Notebook: sequence changes in a minibinder against a bacterial DUF1214 domain-containing protein

The target is a DUF1214 domain-containing protein from Bacteria; the sequence used may be one domain of it.

Target sequence: MFENRPTETQYFYTDNDASGTQMSGGESYEITFAPGQEPPVDGFWSLTLYNDKHLFHANELKRYSLGTKNKDLKRNPDGSLTLYAGAKSPGSDKEANWLPAPDGTFSLYIRAYWGKEPILDGSWQPPSIKRRA

Starting binder sequence: GMSEEEKEEKRDLIYELFELADSANFALDILKMRVKESKSPDDVKKIIKEAAKELEFLIKEMIKVMKKLAQ

A model of the two together, with the target as the first chain:
């Protein structure tokens, strides 16, 4: 009898912001994890951005993902974490939390490594993506 | 032995390697999907070139991390 090997990684994917509108880098977006609500993992997590061909978006920061490995991420005073996606910089004070996007449509993926039970049973879900005015 | 800082650095490198490996697996899955959906030989040629460029970047990054871990 063949055995399934457990996967160490869970994926979450979206093309759309909170209103159900497809994301495009001409707009600016915020992804906010409430305090204590970053992906619950024993390992690590990342937010990765793909263009409309499902390839990395080349950018001057050479930044293709943000997550646990990024020690420079700035958290808000209340403990929440906001990441920014868009073709335009959200400002120099937010650059550490910025994931550059193409001018066109893009997708966001969260990869969670060694997810704790809430990831495995689905009770944790990624936050909605807010489009900035 | 290793300091706590050195232990954290090695753990971070292992996680980076895992993320790079998953990114490469994703790029291979995308390659297969795009070829399957392709409408012409010219499209396949473009898809292959784009996939090759992305995979080359990912493999080079993985090798850098592997070299650091093997020190």
């Amino acid at each position: 009898m063949f055995e399934n090997r457990p996967t160490e990684t869970q994926y979450f994917y979206t093309d759309n912001d909170a209103s159900g509108t497809q994301m495009s880098g001409g707009e600016s977006y915020e992804i906010t994890f409430a305090p204590g609500q970053e992906p619950p993992v024993d390992g690590f997590w990342s937010l990765t951005l793909y263009n409309d061909k499902h390839l990395f978006h080349a950018n001057e920061l050479k930044r293709y993902s943000l997550g646990t490995k990024n020690k420079d991420l700035k958290r808000n005073p209340d403990g929440s974490l906001t990441l920014y996606a868009g073709a335009k910089s959200p400002g120099s004070d937010k650059e550490a939390n910025w994931l550059p996007a193409p001018d066109g449509t893009f997708s966001l993926y969260i990869r969670a490594y060694w997810g704790k039970e809430p990831i495995l049973d689905g009770s944790w879900q990624p936050p909605s993506i807010k489009r900035r005015a | 032995g290793m300091s706590e800082e050195e232990k954290e650095e090695k753990r971070d490198l292992i996680y980076e390697l895992f993320e790079l490996a998953d990114s490469a697996n994703f790029a291979l899955d995308i390659l297969k999907m795009r070829v399957k959906e392709s409408k012409s030989p010219d499209d396949v040629k473009k898809i292959i070139k784009e996939a090759a460029k992305e995979l080359e970047f990912l493999i080079k990054e993985m090798i850098k991390v592997m070299k650091k871990l093997a020190q």

All structures and outcomes below are computed, not measured: the effect of each sequence change is inferred from how a structure prediction model rates the interface it builds.

Variant 1. D12E/E54Y, made in the starting design, is worth a look, because it is predicted to impair binding to the target, and by a large margin. Asp12 sits on helix 1 and forms a salt bridge with the target's Lys71; Glu12 keeps it. Glu54, on helix 2, packs against the target's Leu55 and Phe56 and hydrogen-bonds to the backbone of Phe56, and Tyr54 is modelled with the same contacts. Around them, the binder's Ser23 gains a hydrogen bond to the target's Tyr50 and packing on Phe56, while Glu50 loses its packing on Leu55. These small shifts don't account for so large a drop, and the two substitutions are not separated. The starting design remains the best design so far.

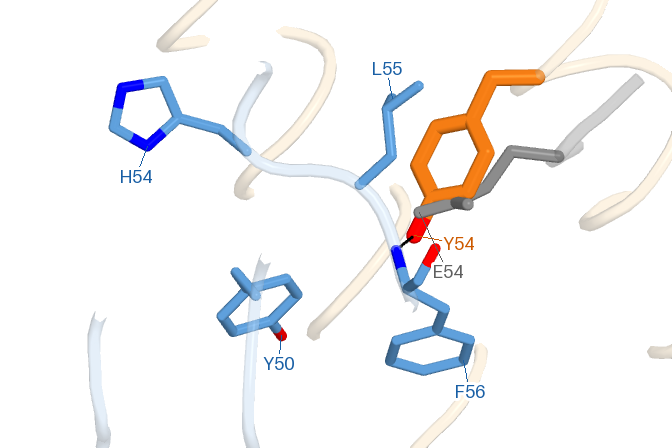
Close-up of E54Y, with the old side chain in gray, the new one in orange, and the target's Tyr50, His54, Leu55 and Phe56 in blue. Throughout, dashed lines are the polar contacts of just the one model drawn; the discussion ignores those that don't recur across predictions.

Variant 2. Introduced into the binder, L58I gives a predicted affinity that is improved. Residue 58 is on helix 2, where Leu58 packs on the target's Phe56. Ile58 packs on the same ring. The exchange keeps both size and greasiness and only moves the branch point of the side chain, so the contacts don't show where the gain comes from. As the only substitution here, L58I can take the credit, and it is carried forward in the best design so far.

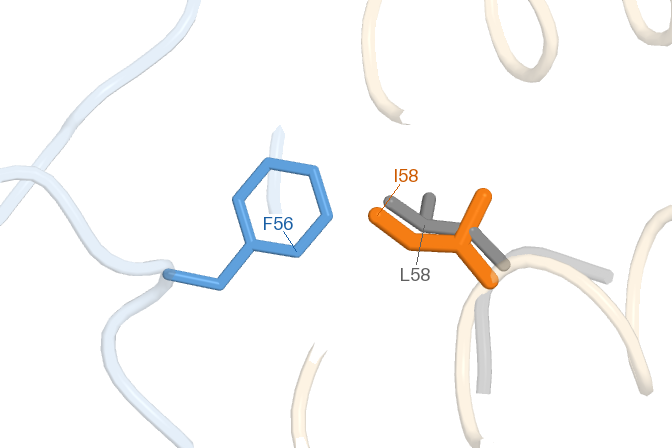
Close-up of L58I beside the target's Phe56.

Variant 3. Computationally, the binder carrying D12L/E19D/F57L binds favorably compared with the best design so far. On helix 1, Asp12 gives up its salt bridge with the target's Lys71, and Leu12 packs on Thr68 and Lys71 instead. Glu19 packs on Phe44, hydrogen-bonds to Ser46 and Ser65, and pairs with Lys69; the shorter Asp19 keeps only the bond to Ser46 and adds one to Tyr113. On helix 2, Leu57 packs on Phe56 and Tyr64 just as Phe57 did. Elsewhere, the binder's Asp22 gains a hydrogen bond to the target's Tyr11, Glu8 loses its salt bridge with Lys71, and the binder's Lys64 comes near the target's Lys62, a pairing of like charges. One likely contribution is Leu12, whose greasy side chain can lie along the carbon chain of a lysine, but the three substitutions share the credit. All three are carried forward.

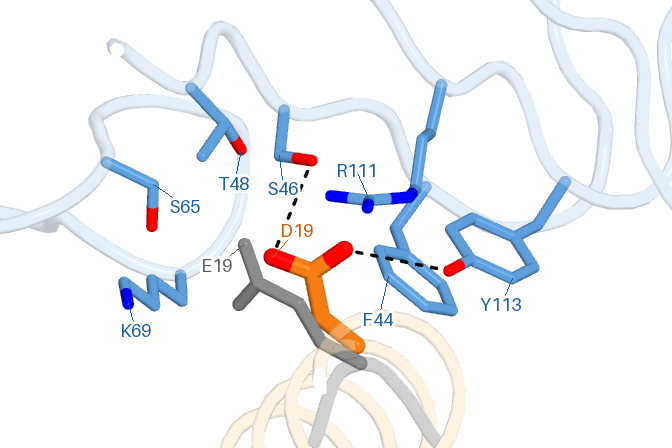
Close-up of E19D among the target's Phe44, Ser46, Thr48, Ser65, Lys69, Arg111 and Tyr113.

Variant 4. Y15F/F18M/E54I is worth a look, because it is not predicted to move binding to the target. The model does, however, place the binder differently. In the best design so far, Tyr15 packs on the target's Phe44 and Thr68, and Phe18, one turn further along helix 1, packs on Phe44 and Trp114. In the new pose Phe15 packs on Tyr64, and Met18 has no lasting contact with the target. Ile54, on helix 2, leaves Leu55 and Phe56 for Tyr113 and Trp114, and the hydrogen bond Glu54 made to the backbone of Phe56 is gone. With the whole binder moved, the result says little about any single position. The substitutions are not carried forward.

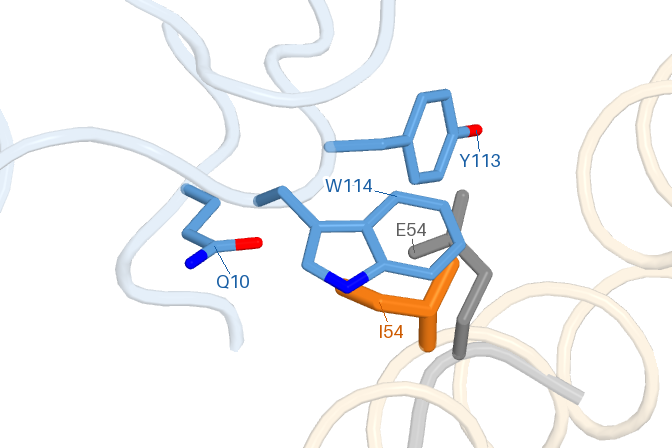
Close-up of E54I near the target's Gln10, Tyr113 and Trp114, with the earlier binder laid onto the variant's pose.

Variant 5. Introduced into the binder, Y15K/M33V/E54Q gives a predicted affinity that is severely compromised. The model no longer settles on a reliable placement, so the new side chains have no contacts worth reading. What is at stake is clear from the earlier design: Tyr15 packs on the target's Phe44 and Thr68, and Glu54 packs on Leu55 and Phe56 and hydrogen-bonds to the backbone of Phe56. Met33, also on helix 1, only grazes His54. A plausible factor is Lys15, which puts a positive charge where an aromatic ring was, close to the target's own lysines, though the three substitutions are not separated. The best design so far is unchanged.

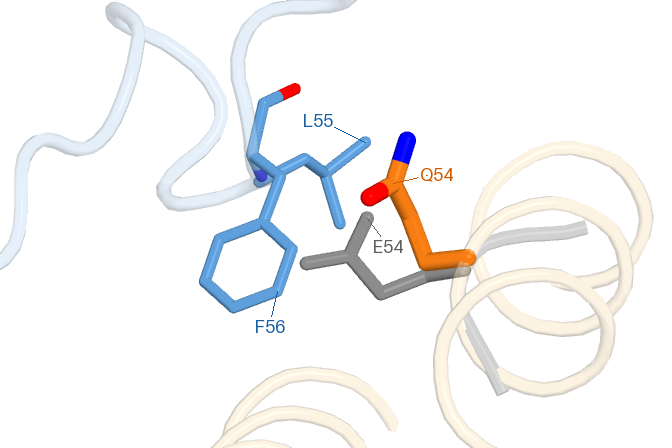
Close-up of E54Q by the target's Leu55 and Phe56, with the variant laid onto the earlier design's pose.

Variant 6. Computationally, the binder carrying E16D/F18I binds favorably compared with the best design so far. Both positions are on helix 1. Glu16 packs on the target's Lys69; Asp16 does so too and is also modelled in a salt bridge with it. Phe18 packs on Phe44 and Trp114, whereas Ile18 keeps Phe44 and exchanges Trp114 for Tyr113. The neighboring Asp19 now packs on Tyr113 as well. The added charge pairing with Lys69 probably helps, but the two substitutions arrive together and share the credit. Both are carried forward.

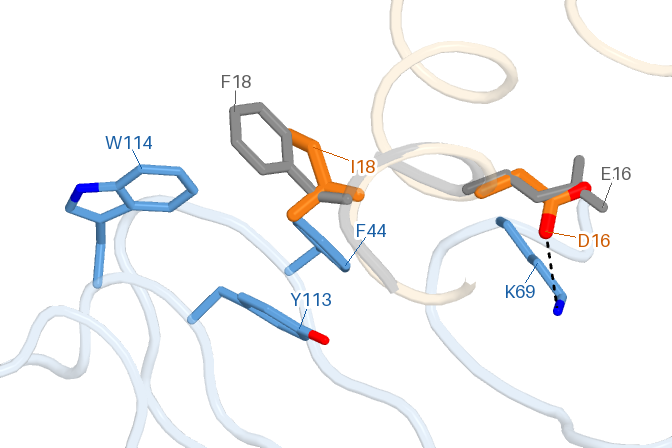
Close-up of E16D and F18I with the target's Phe44, Lys69, Tyr113 and Trp114.

Variant 7. D22S/E54N is worth a look, because it is not predicted to move binding to the target. On helix 1, Asp22 hydrogen-bonds to the target's Tyr113 and packs on it; Ser22 keeps the hydrogen bond and packs on Arg111 instead. On helix 2, Asn54 keeps the packing on Leu55 and the hydrogen bond to the backbone of Phe56, but not the packing on Phe56, and nearby Leu57 also loses Phe56. Both new side chains are still polar and still hydrogen-bond, which may be why the prediction holds steady. The best design so far stays as it was.

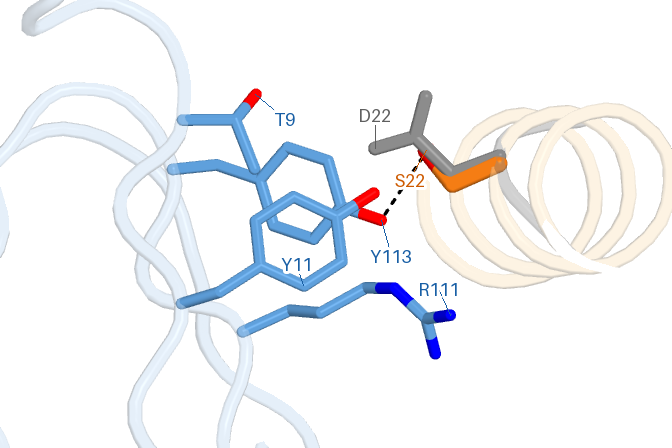
Close-up of D22S with the target's Thr9, Tyr11, Arg111 and Tyr113.

Variant 8. Introduced into the binder, S23A/D42E/A51D gives a predicted affinity that is compromised. Ser23, on helix 1, packs on the target's Phe56, and Ala23 does the same. Residue 42, at the start of helix 2, has no lasting contact with the target as Asp or as Glu. Ala51, further along helix 2, has none either, and Asp51 only brushes Leu55. Nothing in these contacts explains the loss, and it can't be assigned to one substitution. None is carried forward.

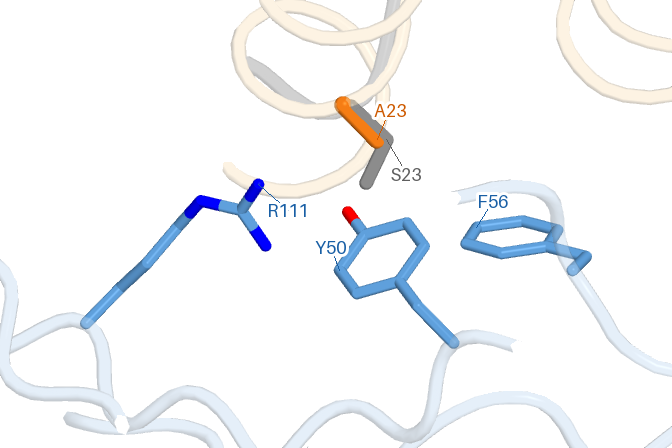
Close-up of S23A with the target's Tyr50, Phe56 and Arg111.

Variant 9. Computationally, the binder carrying D16E/I18E/F26H binds unfavorably compared with the best design so far. All three positions are on helix 1. Glu16 keeps the packing and the salt bridge with the target's Lys69 and adds Phe44. Ile18 packs on Phe44 and Tyr113, but Glu18 holds only Tyr113. Phe26 packs on Tyr50, His54 and Tyr109; His26 keeps the two tyrosines and hydrogen-bonds to the backbone of His54. Nearby, Leu12 loses Lys69 and Lys71, and Tyr15 exchanges Thr68 for Gly43, Tyr113 and Trp114. A charged Glu18 is poorly suited to a spot beside Phe44, which may be part of the loss, but the substitutions are not separated. The best design so far stands.

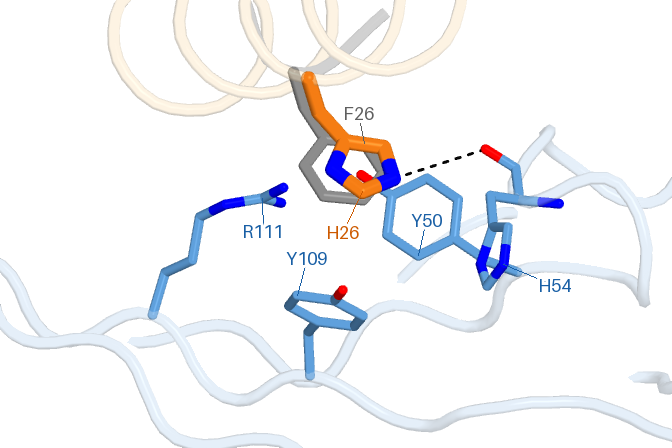
Close-up of F26H with the target's Tyr50, His54, Tyr109 and Arg111.

Variant 10. E54N, here on its own, is worth a look, because it is not predicted to move binding to the target. Asn54 again packs on the target's Leu55 and hydrogen-bonds to the backbone of Phe56, without Glu54's packing on Phe56. Leu57, one turn along helix 2, loses its packing on Phe56 and Tyr64. The hydrogen bond that survives may offset some of the lost packing. With no gain predicted, Glu54 stays in the best design so far.

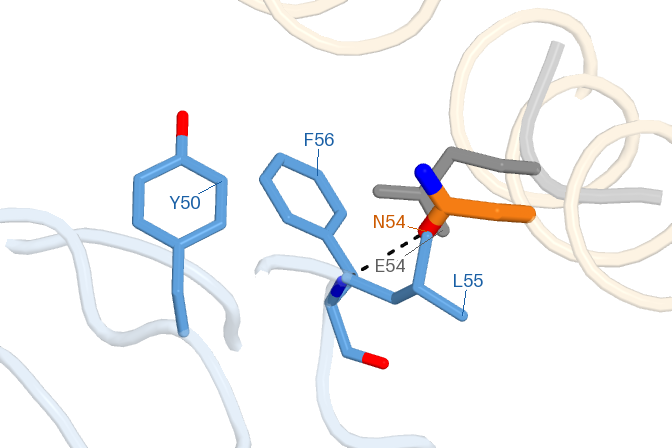
Close-up of E54N with the target's Tyr50, Leu55 and Phe56.

Variant 11. Introduced into the binder, Y15L/I18L/D19N gives a predicted affinity that is severely compromised. On helix 1, Tyr15 packs on the target's Phe44 and Thr68, and Leu15 reaches only Phe44. Leu18 likewise keeps Phe44 but loses Tyr113. Asp19 hydrogen-bonds to Ser46 and Tyr113 and packs on Tyr113; the uncharged Asn19 bonds to Ser46 and Ser65 and packs on Phe44. Leu12 also loses Thr68. Contact with both Tyr113 and Thr68 is thus thinner, which may explain part of the drop, though no one substitution can be blamed. None is carried forward.

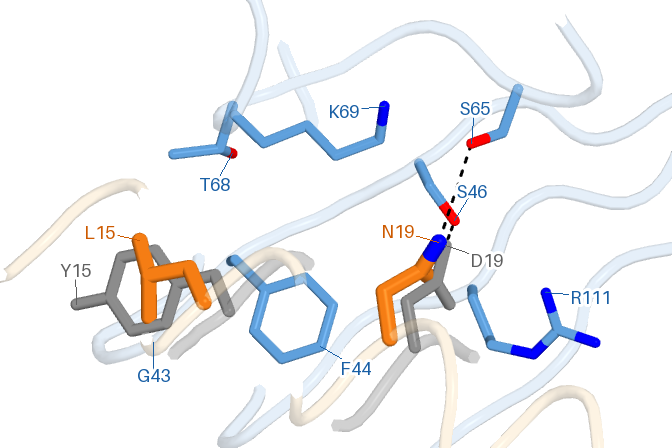
Close-up of Y15L and D19N with the target's Gly43, Phe44, Ser46, Ser65, Thr68, Lys69 and Arg111.

Variant 12. Computationally, the binder carrying E9D/Y15F/R34K binds comparably to the best design so far. All three positions are on helix 1. Asp9 keeps Glu9's salt bridge with the target's Lys71, and the binder's Glu5 adds another. Phe15 packs on Phe44 and Thr68 exactly as Tyr15 does. Arg34 packs on Lys53, while Lys34 hydrogen-bonds to that residue's backbone. Each exchange preserves the charge or the aromatic ring, a likely reason for so little change; at position 15, the ring seems to matter more than the hydroxyl. The best design so far is kept.

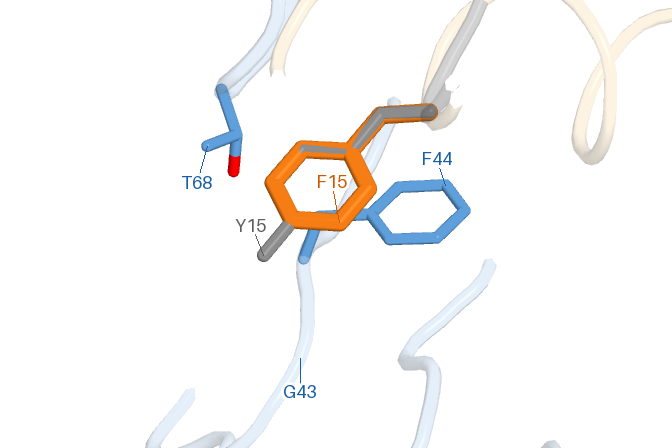
Close-up of Y15F with the target's Gly43, Phe44 and Thr68.

Variant 13. D22S/E61N is worth a look, because it is not predicted to move binding to the target. Ser22 repeats its earlier behavior, keeping the hydrogen bond to the target's Tyr113 and packing on Arg111. Glu61, near the end of helix 2, packs on Tyr64, and the shorter Asn61 only skims it. That contact therefore seems to count for little. Neither substitution is carried forward.

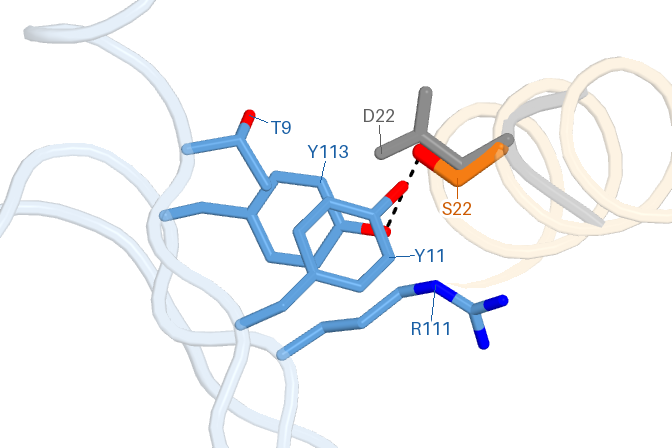
Close-up of D22S, made here together with E61N, with the target's Thr9, Tyr11, Arg111 and Tyr113.

Variant 14. Introduced into the binder, Y15R/D19Q/F26R gives a predicted affinity that is severely compromised. The model again finds no placement it can trust, so the new contacts can't be read. In the best design so far, these helix 1 positions hold much of the interface: Tyr15 on the target's Phe44 and Thr68, Asp19 on Ser46 and Tyr113, and Phe26 on Tyr50, His54 and Tyr109. The variant removes two aromatic rings and one negative charge and adds two positive charges, facing a target surface that already carries Lys69 and Lys71. That mismatch is a likely cause, though not one that can be pinned to a single position. The best design so far is unchanged.

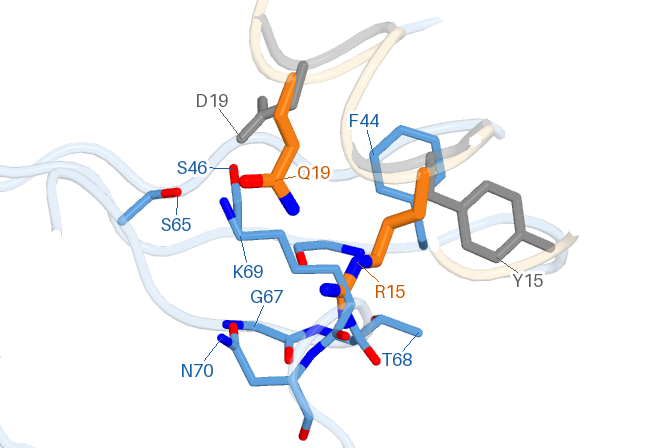
Close-up of Y15R and D19Q near the target's Phe44, Trp45, Ser46, Ser65, Gly67, Thr68, Lys69 and Asn70, with the variant laid onto the earlier design's pose.

Variant 15. Computationally, the binder carrying D16E/D19E/S23M binds unfavorably compared with the best design so far. On helix 1, Glu16 loses Asp16's packing and salt bridge with the target's Lys69. Glu19 takes up that salt bridge, packs on Phe44 and hydrogen-bonds to Ser46 and Ser65, but lets go of Tyr113. Met23 packs on Phe56 as Ser23 does. Leu12 loses Thr68 and Lys69, and Tyr15 exchanges Thr68 for Gly43, while Ile18 gains Trp114. The longer acids may be displacing their neighbors, but the three substitutions are not separated. None is carried forward.

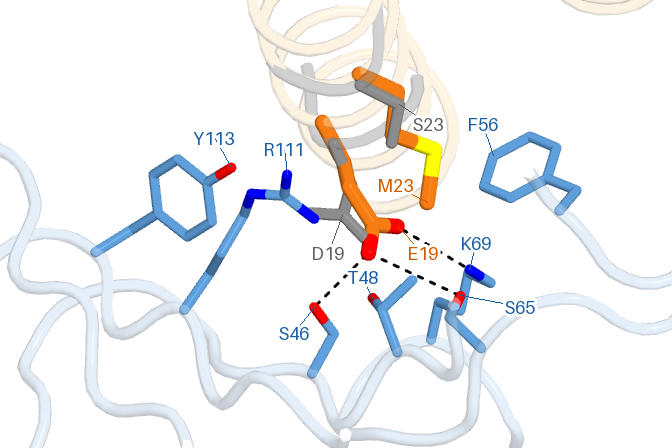
Close-up of D19E and S23M with the target's Ser46, Thr48, Phe56, Ser65, Lys69, Arg111 and Tyr113.

Variant 16. F26V/R34E/I58F is worth a look, because it is predicted to impair binding to the target, again by a large margin. On helix 1, Phe26 packs on the target's Tyr50, His54 and Tyr109; the smaller Val26 keeps Tyr50, adds Tyr11 and loses the other two. Arg34 packs on Lys53, and Glu34 has no lasting contact. On helix 2, Phe58 stays on Phe56 as Ile58 did. Ser23 gains a hydrogen bond from its backbone to Tyr50 and another to Arg111, but Asp19 loses its packing on Tyr113, and Glu54 loses both its packing on Phe56 and its hydrogen bond to that residue's backbone. The loss of the large ring at position 26 is a probable factor, not an isolated one. The best design so far stays in place.

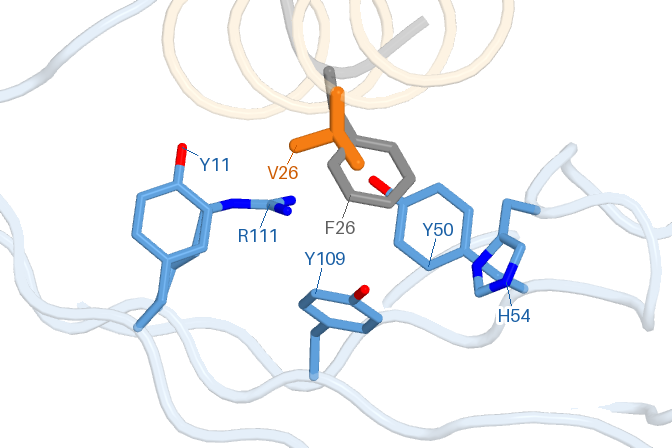
Close-up of F26V with the target's Tyr11, Tyr50, His54, Tyr109 and Arg111.

Variant 17. Introduced into the binder by itself, D22S gives a predicted affinity that is conserved. Ser22 once more hydrogen-bonds to the target's Tyr113 and packs on Arg111 rather than on Tyr113. A small polar side chain appears to be enough at this point on helix 1, and the negative charge of Asp22 is not essential. Asp22 stays, since the exchange brings no predicted gain.

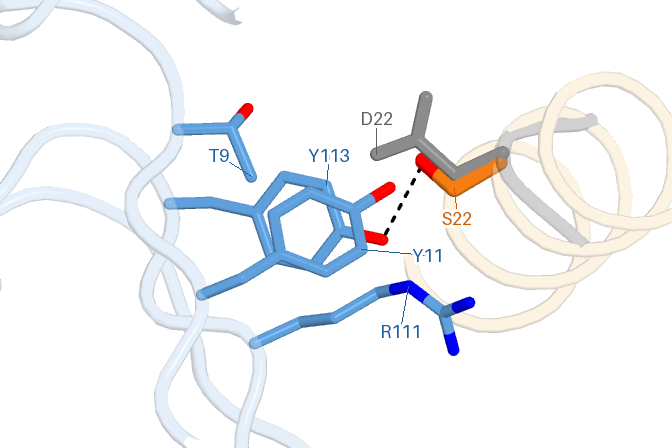
Close-up of D22S as a single substitution, with the target's Thr9, Tyr11, Arg111 and Tyr113.

The best design overall is the one reached with variant 6. It carries D12L, E16D, F18I, E19D, F57L and L58I, and is predicted to bind far better than the starting design.

Final binder sequence: GMSEEEKEEKRLLIYDLIDLADSANFALDILKMRVKESKSPDDVKKIIKEAAKELELIIKEMIKVMKKLAQ

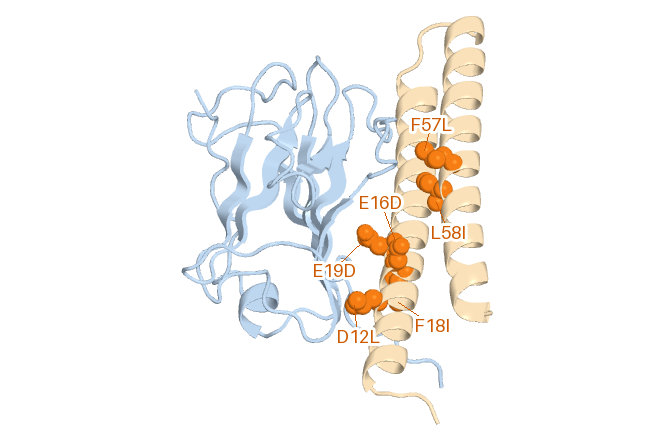
The whole final complex, with the target in pale blue, the binder in pale orange, and the side chains that differ from the starting design as orange spheres.

What this target wants from a binder, as far as the predictions go, is a first helix that is greasy in the middle and acidic around it. The target's Phe44 and Thr68 favor an aromatic ring at position 15: Phe serves as well as Tyr, while Lys, Arg and Leu appear only in variants with large predicted losses, always alongside other changes. Position 18 favors Ile, against Phe44 and Tyr113; Glu and Leu there accompany losses. Position 26 favors Phe, among Tyr50, His54 and Tyr109; His, Val and Arg all come with losses, again in company.

The target's lysines call for acids in chosen places. Either Glu or Asp at position 9 can pair with Lys71, and Asp at 16 pairs with Lys69. Asp also looks preferable at 19, near Ser46 and Tyr113, since Glu, Asn and Gln there all belong to weaker variants. Not every position near a lysine needs a charge, as Leu12 arrives with a predicted gain. Position 22 accepts Asp or Ser.

The second helix covers Phe56 and its surroundings. Ile at 58 is the one gain that rests on a single substitution, and Leu at 57 arrives with another. Position 54 accepts Glu or Asn, both of which hydrogen-bond to the backbone of Phe56; Tyr and Gln there come with large losses that remain only partly explained. Position 61 tolerates Asn. Ser23 is best left alone, since both Ala and Met accompany losses the contacts don't explain.

Above all, the predictions favor avoiding positive charge at positions 15 and 26, and keeping it at 34, where Lys can replace Arg but Glu appears in a much weaker variant.